# Fitting a nanobody to a helical patch on a Legionella protein

How does a binder cover greasy side chains without burying the charges beside them unpaired? That was the problem posed by a largely helical site on a STAS-like domain-containing protein from Legionella, where hydrophobic and polar residues lay side by side.

The target: MTSFKINLKDMIASEPSRASAVNIRKEILNLLKVYDTVQLDLKNVNFTPSVADEIIGVLATELGAVIFKQKIHLINVSESQKALMSHVVARRLINSEKSFHKL

The starting nanobody: QVQLQESGGGLVQAGGSLRLSCATSTHLSSILFAAWFRQAPGKEREFVAVLDLYEDDTDYANSVKNRFTISRDNAKNTVYLQMNSLKPEDTAVYYCAANDADLDLILNGVFTNWGQGTQVTVSS

In silico complex, binder last:
């Protein structure tokens, strides 16, 4: 078994909240116990910054950059989503790295 | 690759002011974070200031808070560090750093684009 695809719109389509975002992240982590990779299909997903951070930003921190790049594949990403995803990941990695907050 | 060029370093007396500039080879809209680091002789490089260009937020090391201000000029593709009330302890080589707005590059290293540094010397 190599990959599982999540249609993220189906998981967020109702009232998105930080709590529902936490549950989505936990499901991704559970799927990685069985599959080598998880594809996150972002087609037609409207992220708030807080939901994007809770799903993607925190996931990058929990896996670390190397594992995240290896195992999490974002597909159907719009330019605005790419900017938002890049921002929440960069912010989390800056905060967790010794270059910013360990001073 | 984004290229960064610092300028504005020099010799200044304690209590004085200096403004550092970091010119980027790309539009600032393609950059998510810009930062200043410094390294004094015999010390590790340390964080000074960061500007979140996406959210327009700033943060500072405690040692420089309320004395230093990071800012930008989008028309000039330049990030600045205004340094006021300078102390001899601020003597260091100052480096500008930035990332690209590209997730794959960010995952390889958040600040992979660095300038060559500019010397700031604060005399008593």
């Amino acid at each position: 078994m190599t990959s599982f695809k999540i249609n993220l719109k189906d998981m967020i389509a109702s009232e998105p909240s930080r709590a529902s975002a936490v549950n989505i992240r936990k499901e991704i982590l559970n799927l990685l116990k069985v599959y080598d990779t998880v594809q996150l299909d972002l087609k037609n997903v409207n992220f708030t910054p807080s939901v994007a951070d809770e799903i993607i930003g925190v996931l990058a921190t929990e896996l670390g950059a190397v594992i995240f790049k290896q195992k999490i594949h974002l597909i159907n990403v719009s330019e605005s989503q790419k900017a938002l995803m890049s921002h929440v990941v960069a912010r989390r990695l800056i905060n967790s790295e010794k270059s910013f907050h360990k001073l | 690759q984004v290229q960064l060029q610092e300028s504005g370093g020099g010799l200044v007396q304690a209590g004085g002011s200096l403004r550092l500039s970091c010119a980027t080879s790309t539009h600032l809209s393609s950059i998510l974070f810009a930062a200043w680091f410094r390294q004094a002789p015999g010390k590790e490089r340390e964080f000074v200031a960061v500007l979140d260009l996406y959210e327009d937020d700033t943060d500072y090391a405690n040692s420089v808070k309320n004395r230093f201000t990071i800012s930008r000029d989008n028309a000039k593709n330049t990030v600045y560090l205004q340094m006021n009330s300078l102390k001899p302890e601020d003597t260091a080589v100052y480096y500008c750093a930035a990332n690209d707005a590209d997730l794959d590059l960010i995952l390889n290293g958040v600040f992979t684009n660095w300038g060559q540094g500019t010397q700031v010397t604060v005399s008593s």

Every structure and binding effect described here was computed, not measured. Residues are numbered sequentially along each chain, not by an antibody scheme. At each step, a script made swaps in the parent sequence, the best nanobody up to that point.

## Step 1: Asp100Thr/Asp104Glu

In the binder's CDR3 loop, Asp100 had no steady target contact and Asp104 grazed the target's Lys69. Together, the swaps were predicted to favor binding, and both were kept. The contacts stayed the same, leaving the gain unexplained.

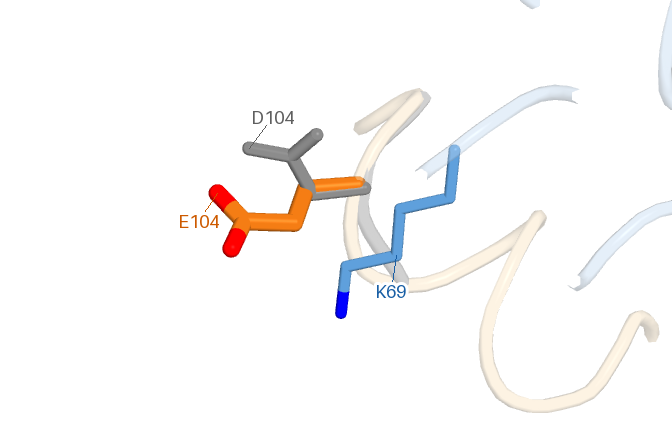
Asp104Glu beside target Lys69, with the old side chain gray, the new one orange and the target blue. The close-ups each come from a single predicted structure, whose polar contacts are dashed; only those that persist from model to model count as bonds in the text.

## Step 2: Ala101Pro

CDR3's Ala101 brushed the target's Lys82, Ala83 and Ser86. The variant was expected to bind about as avidly as the parent sequence and was not kept. Proline rested against Ala83, apparently adding little.

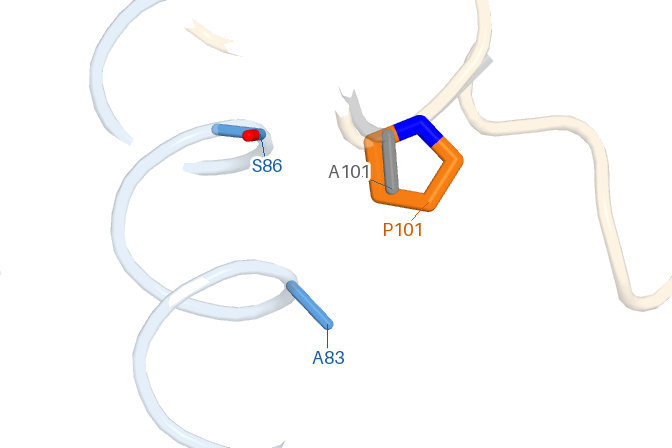
Ala101Pro with target Ala83 and Ser86.

## Step 3: Asp57Glu/Asp102Thr

CDR2's Asp57 had no lasting partner, and CDR3's Asp102 skimmed the target's Ser86. The model said these swaps greatly weakened the interface, and they were dropped. Neither position changed its contacts, so the cause was unclear.

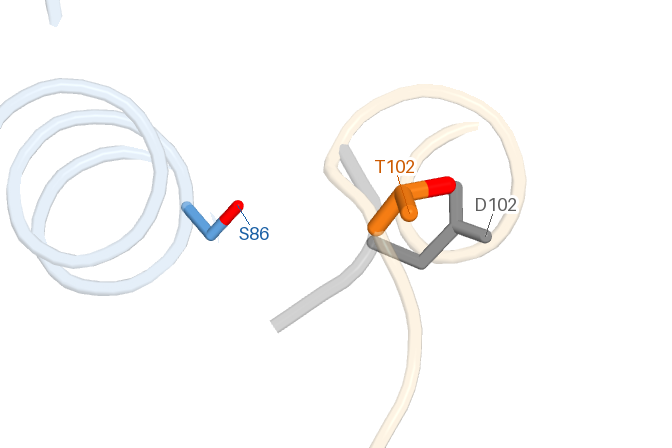
Asp102Thr beside target Ser86.

## Step 4: Tyr54Glu/Leu107Ala

CDR2's Tyr54 lay against the target's Ala83 and His87, and CDR3's Leu107 against its Ala65, Phe68 and Lys69. The predicted consequence for complex formation was a large loss. Glu54 retained only His87 and Ala107 only Lys69, and hydrogen bonds to target Ser86 and Lys69 vanished. Both discarded swaps probably sacrificed hydrophobic packing.

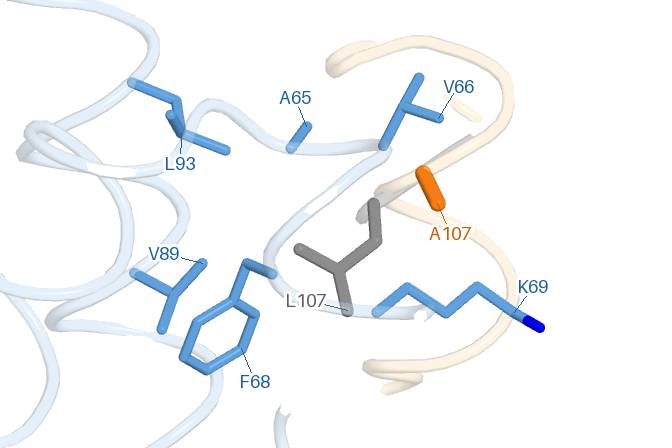
Leu107Ala with target Ala65, Phe68 and Lys69.

## Step 5: Leu103Arg/Leu107Phe

CDR3's Leu103 touched the target's Val89 and made a backbone hydrogen bond to its Ser86, while Leu107 covered target Ala65, Phe68 and Lys69. In the prediction, the pair strongly disfavored binding and was dropped. No reliable bound arrangement emerged to show why.

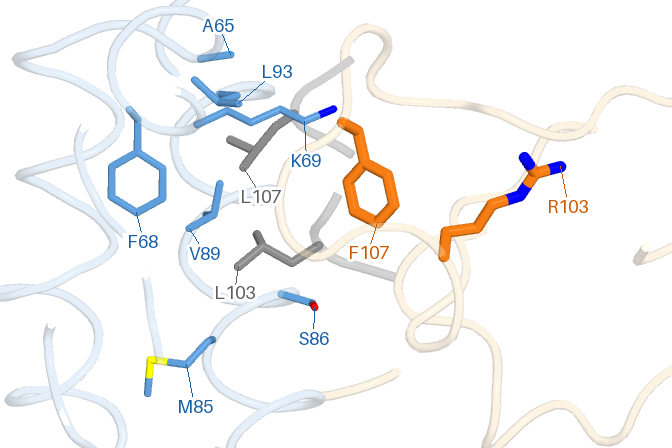
Leu103Arg/Leu107Phe with target Phe68, Lys69, Ser86 and Val89.

## Step 6: Tyr54Phe/Ala101Leu

The binder's Tyr54 met target Ala83 and His87, while Ala101 lightly touched the same helix. This variant was expected to bind less avidly than the parent sequence, which stood. Leu101 reached Ala83 as Phe54 lost it. The missing hydroxyl may have mattered, but neither swap was tested alone.

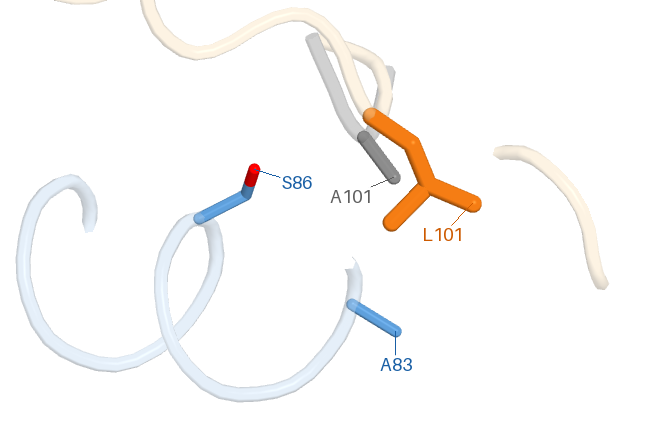
Ala101Leu with target Ala83 and Ser86.

## Step 7: Asn99Lys/Leu103Tyr

CDR3's Asn99 grazed target Ala90, and Leu103 engaged target Ser86 and Val89. The modelled interface weakened sharply, and neither swap was kept. Tyr103 hydrogen-bonded to the backbone of target Leu74 and met Val77 and Lys82. The binder shifted, its Ile106 leaving target Ser86 and Ala90, perhaps to accommodate the ring.

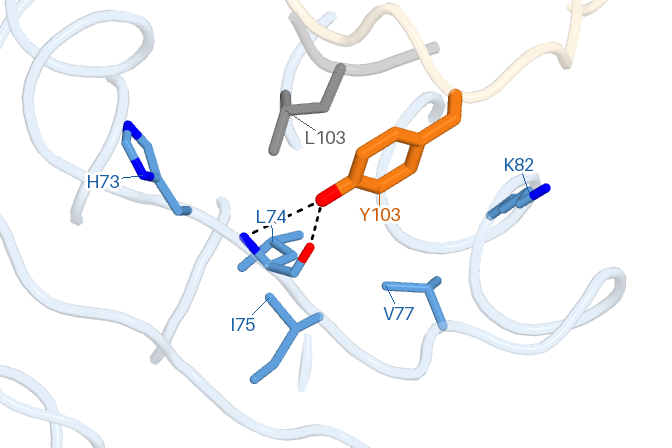
Leu103Tyr near target Leu74, Val77 and Lys82, with the old binder overlaid on the new pose.

## Step 8: Leu103Phe

This swap changed only the binder's Leu103, the partner of target Ser86 and Val89. The computed consequence was a large loss of binding, so leucine stayed. Phenylalanine touched target Phe68, Leu74, Met85 and Val89 but lost the backbone hydrogen bond. Despite its wider reach, the ring was probably too bulky to seat the loop well.

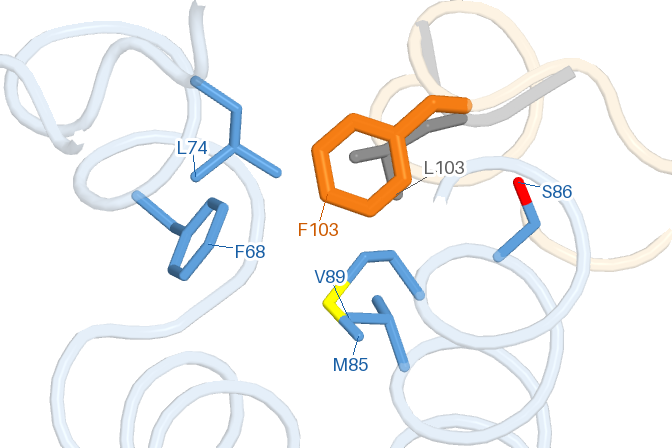
Leu103Phe among target Phe68, Leu74, Met85, Ser86 and Val89.

## Step 9: Leu107Ile

The binder's Leu107 sat against target Ala65, Phe68 and Lys69. Taken on its own, the swap was predicted to disfavor binding strongly and was dropped. Isoleucine lost Ala65. It matches leucine in size but branches nearer the backbone, suggesting that shape mattered here.

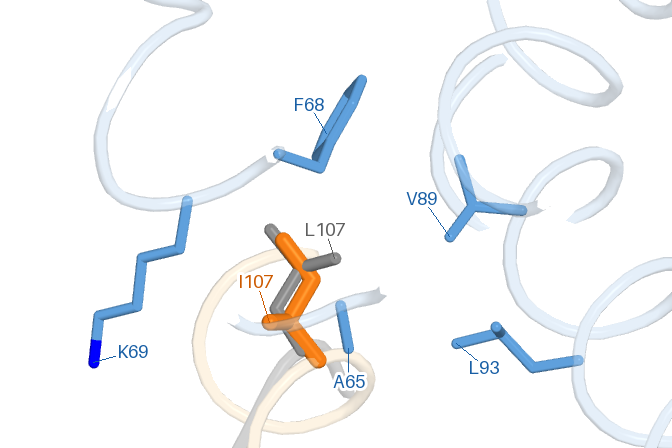
Leu107Ile with target Ala65, Phe68 and Lys69.

## Step 10: Asn108Asp

CDR3's Asn108 hydrogen-bonded to the target's Lys69. The binder with aspartate was expected to bind more avidly and became the parent sequence. The hydrogen bond turned into a salt bridge, which likely helped by adding charge attraction with almost no change in shape.

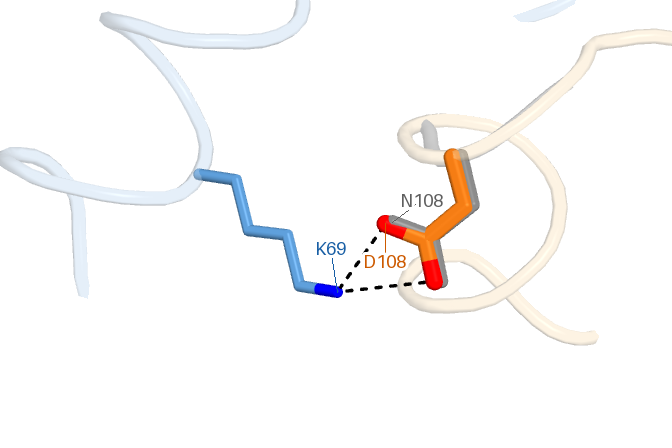
Asn108Asp beside target Lys69.

## Step 11: Leu32Arg/Ile106Val

CDR1's Leu32 rested on target Ser86 and His87, and CDR3's Ile106 on target Ser86 and Ala90. The model said the swaps severely weakened the interface, and both were discarded. It found no trustworthy pose, so contacts offered no explanation.

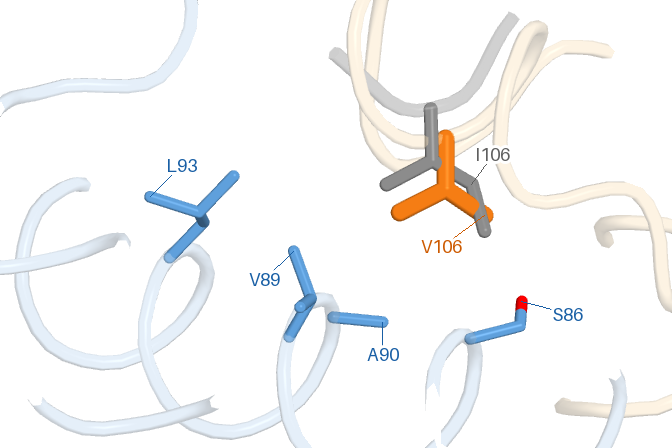
Ile106Val with target Ser86, Val89, Ala90 and Leu93.

## Step 12: Ala101Phe/Thr112Tyr

In the current parent sequence, Ala101 lay against target Ala83, while Thr112, also in CDR3, had no stable contact. The predicted consequence for complex formation was a gain, and both swaps were carried forward. Phe101 still met Ala83, Tyr112 found no steady partner, and the binder's Leu103 lost its hydrogen bond to target Ser86. Phenylalanine may have covered Ala83 more fully, but the credit could not be divided.

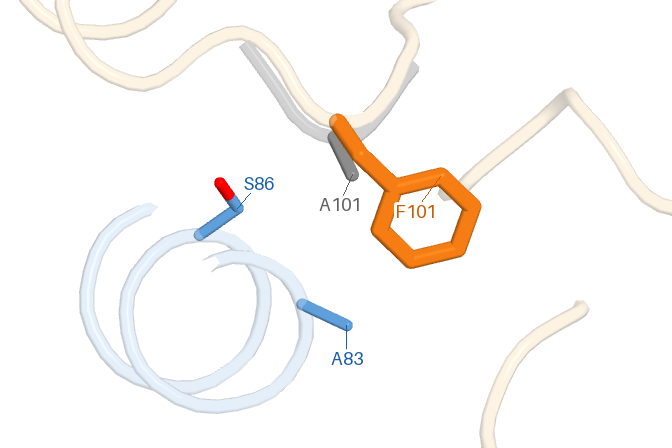
Ala101Phe with target Ala83 and Ser86.

## Step 13: Leu107Lys

The binder's Leu107 still covered target Ala65, Phe68 and Lys69. By itself, this swap was computed to disfavor binding heavily and was dropped. Lysine lost Ala65 and probably paid for bringing positive charge onto a greasy patch beside Lys69.

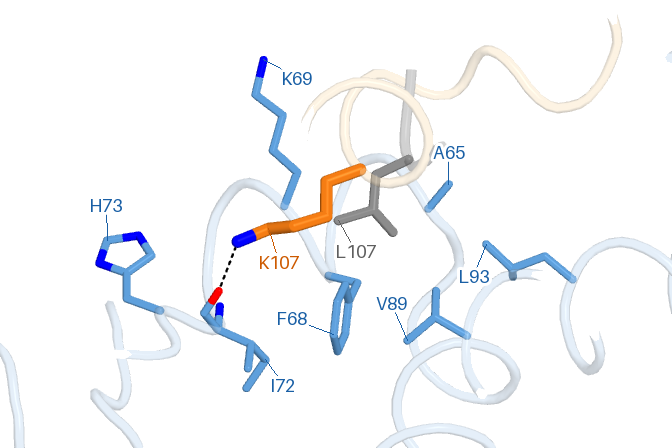
Leu107Lys with target Ala65, Phe68 and Lys69.

## Step 14: Phe33Leu/Leu107Arg

CDR1's Phe33 spanned target His87, Ala90, Arg91 and Ile94, and Leu107 occupied the patch around target Phe68. The variant was expected to bind far less avidly and was set aside. Leu33 kept only Ala90, and Arg107 only target Lys69. New salt bridges from the binder's Asp52 and Asp57 to Arg91 apparently could not repay the lost packing.

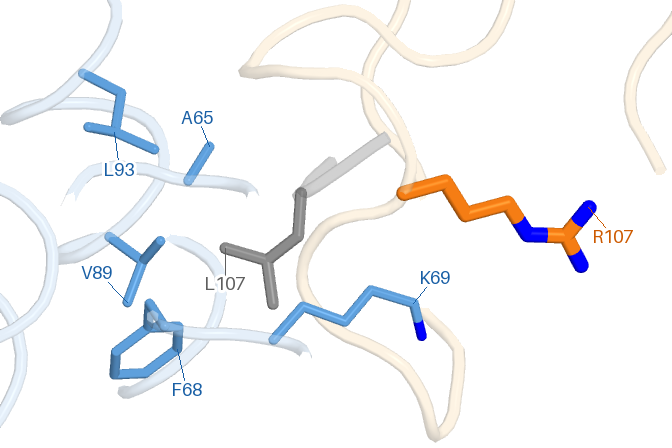
Leu107Arg with target Ala65, Phe68 and Lys69.

## Step 15: Ile106Thr/Asp108Lys

The binder's Ile106 touched target Ser86 and Ala90, and its Asp108 paired with target Lys69. The modelled interface became much weaker, so the parent sequence stood. Thr106 lost Ser86, and Lys108 put a like charge near Lys69. Repulsion and reduced packing may both have contributed.

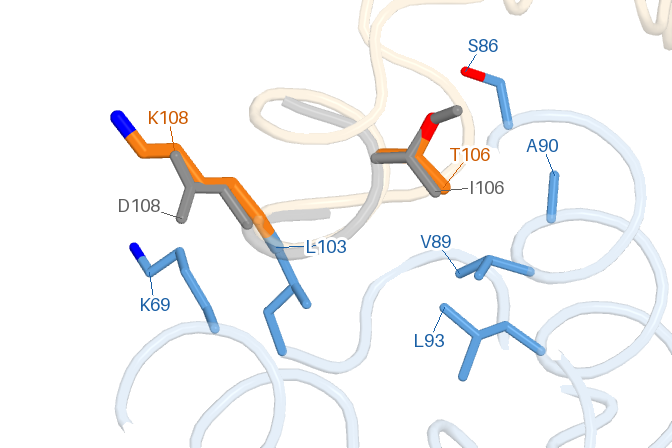
Ile106Thr/Asp108Lys with target Lys69, Ser86 and Ala90.

## Step 16: Leu32Met/Leu107Ile

The binder's Leu32 met target Ser86 and His87, and its Leu107 met target Ala65, Phe68 and Lys69. The predicted consequence was a large loss of binding, and neither swap survived. Both new residues kept those partners, so their contacts explained little, though Leu107Ile alone had already been costly.

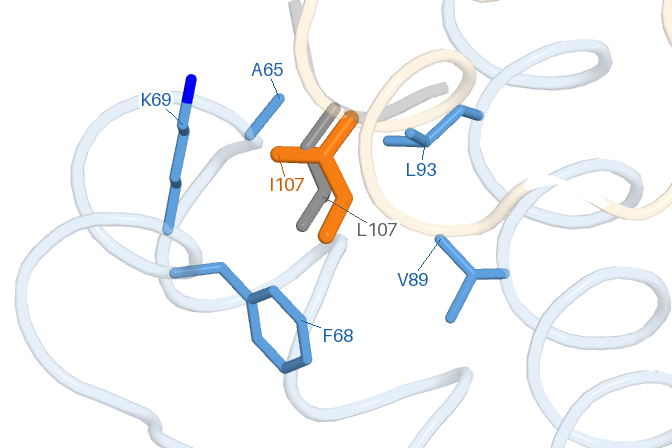
Leu107Ile among target Ala65, Phe68, Lys69, Val89 and Leu93.

## Step 17: Tyr54Thr/Asp59Glu

In CDR2, Tyr54 covered target Ala83 and His87, and Asp59 by now formed a salt bridge with target Lys98. Together, the swaps were predicted to disfavor binding strongly and were dropped. Thr54 lost Ala83, while Glu59 gave up the bridge and merely brushed target Asn95. Either loss could have been responsible.

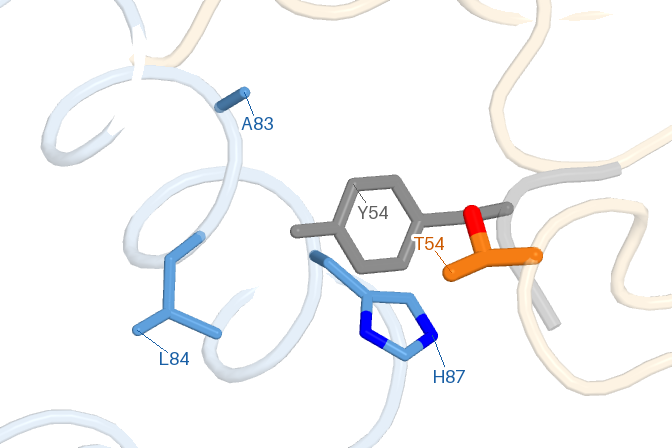
Tyr54Thr with target Ala83, Leu84 and His87.

## Step 18: Phe33Thr/Leu103Phe

The binder's Phe33 lay across target His87, Ala90, Arg91 and Ile94, and its Leu103 touched target Val89. This variant was expected to bind far less avidly than the parent sequence and was discarded. It could not be placed reliably on the target, and Leu103Phe had hurt on its own, so the role of Phe33Thr remained uncertain.

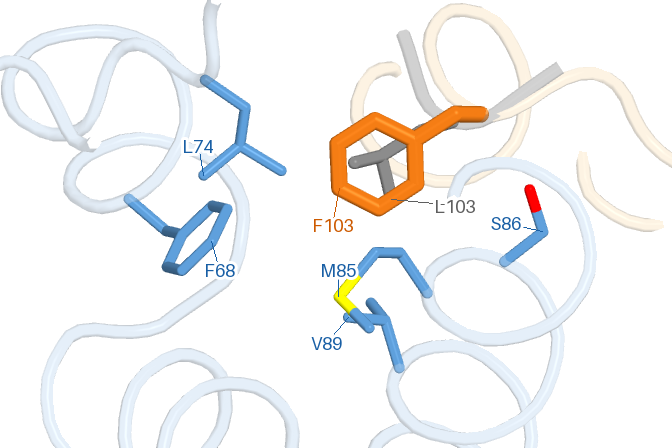
Leu103Phe with target Phe68, Leu74, Met85 and Val89.

## Step 19: Tyr54Arg/Glu104Ala

The binder's Tyr54 rested on target Ala83 and His87, and its Glu104 skimmed target Lys69. The model said the swaps greatly weakened the interface, and they were not kept. Arg54 lost Ala83, and CDR2 gained salt bridges to target Arg91 while losing its bridge to target Lys98. Arginine was perhaps a poor substitute for the ring, though its effect was not isolated.

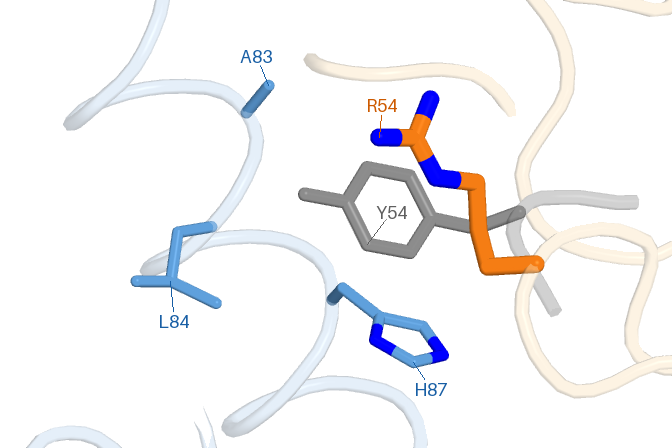
Tyr54Arg with target Ala83, Leu84 and His87.

## The resulting design: Asp100Thr/Ala101Phe/Asp104Glu/Asn108Asp/Thr112Tyr

The best design combined the swaps from steps 1, 10 and 12. It was predicted to bind far better than the starting nanobody, with a confidently modelled interface.

Its sequence: QVQLQESGGGLVQAGGSLRLSCATSTHLSSILFAAWFRQAPGKEREFVAVLDLYEDDTDYANSVKNRFTISRDNAKNTVYLQMNSLKPEDTAVYYCAANTFDLELILDGVFYNWGQGTQVTVSS

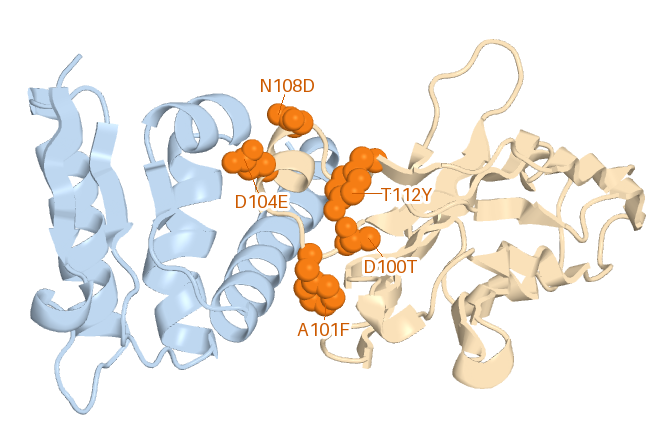
The whole final complex, with the target pale blue, the binder pale orange and the side chains that differ from the start as orange spheres.

## What this target wanted

The predictions favored closely fitted aliphatic side chains in CDR3: Leu103 on target Val89, Ile106 on target Ser86 and Ala90, and Leu107 on target Ala65, Phe68 and Lys69. Single swaps argued against phenylalanine at 103 and against lysine or even isoleucine at 107. The binder's Val110 and Phe111, never varied, extended this surface to target Ile94.

Along the helix bearing target Ala83 and His87, the favored binder carried Leu32 and the aromatic Phe33, Tyr54 and Phe101, although the evidence for these came from paired swaps. Every replacement of Tyr54 lost its contact with Ala83.

Around that core, the predictions favored acids facing the target's bases. Asp108 opposite target Lys69 was the only improvement traced to a single swap, and the final model also paired Glu55 with target Arg91 and Asp59 with target Lys98. The changes to avoid were those that added positive charge near Lys69, trimmed the hydrophobic side chains or enlarged the fitted leucines. Extra contacts elsewhere did not restore predicted binding in such variants.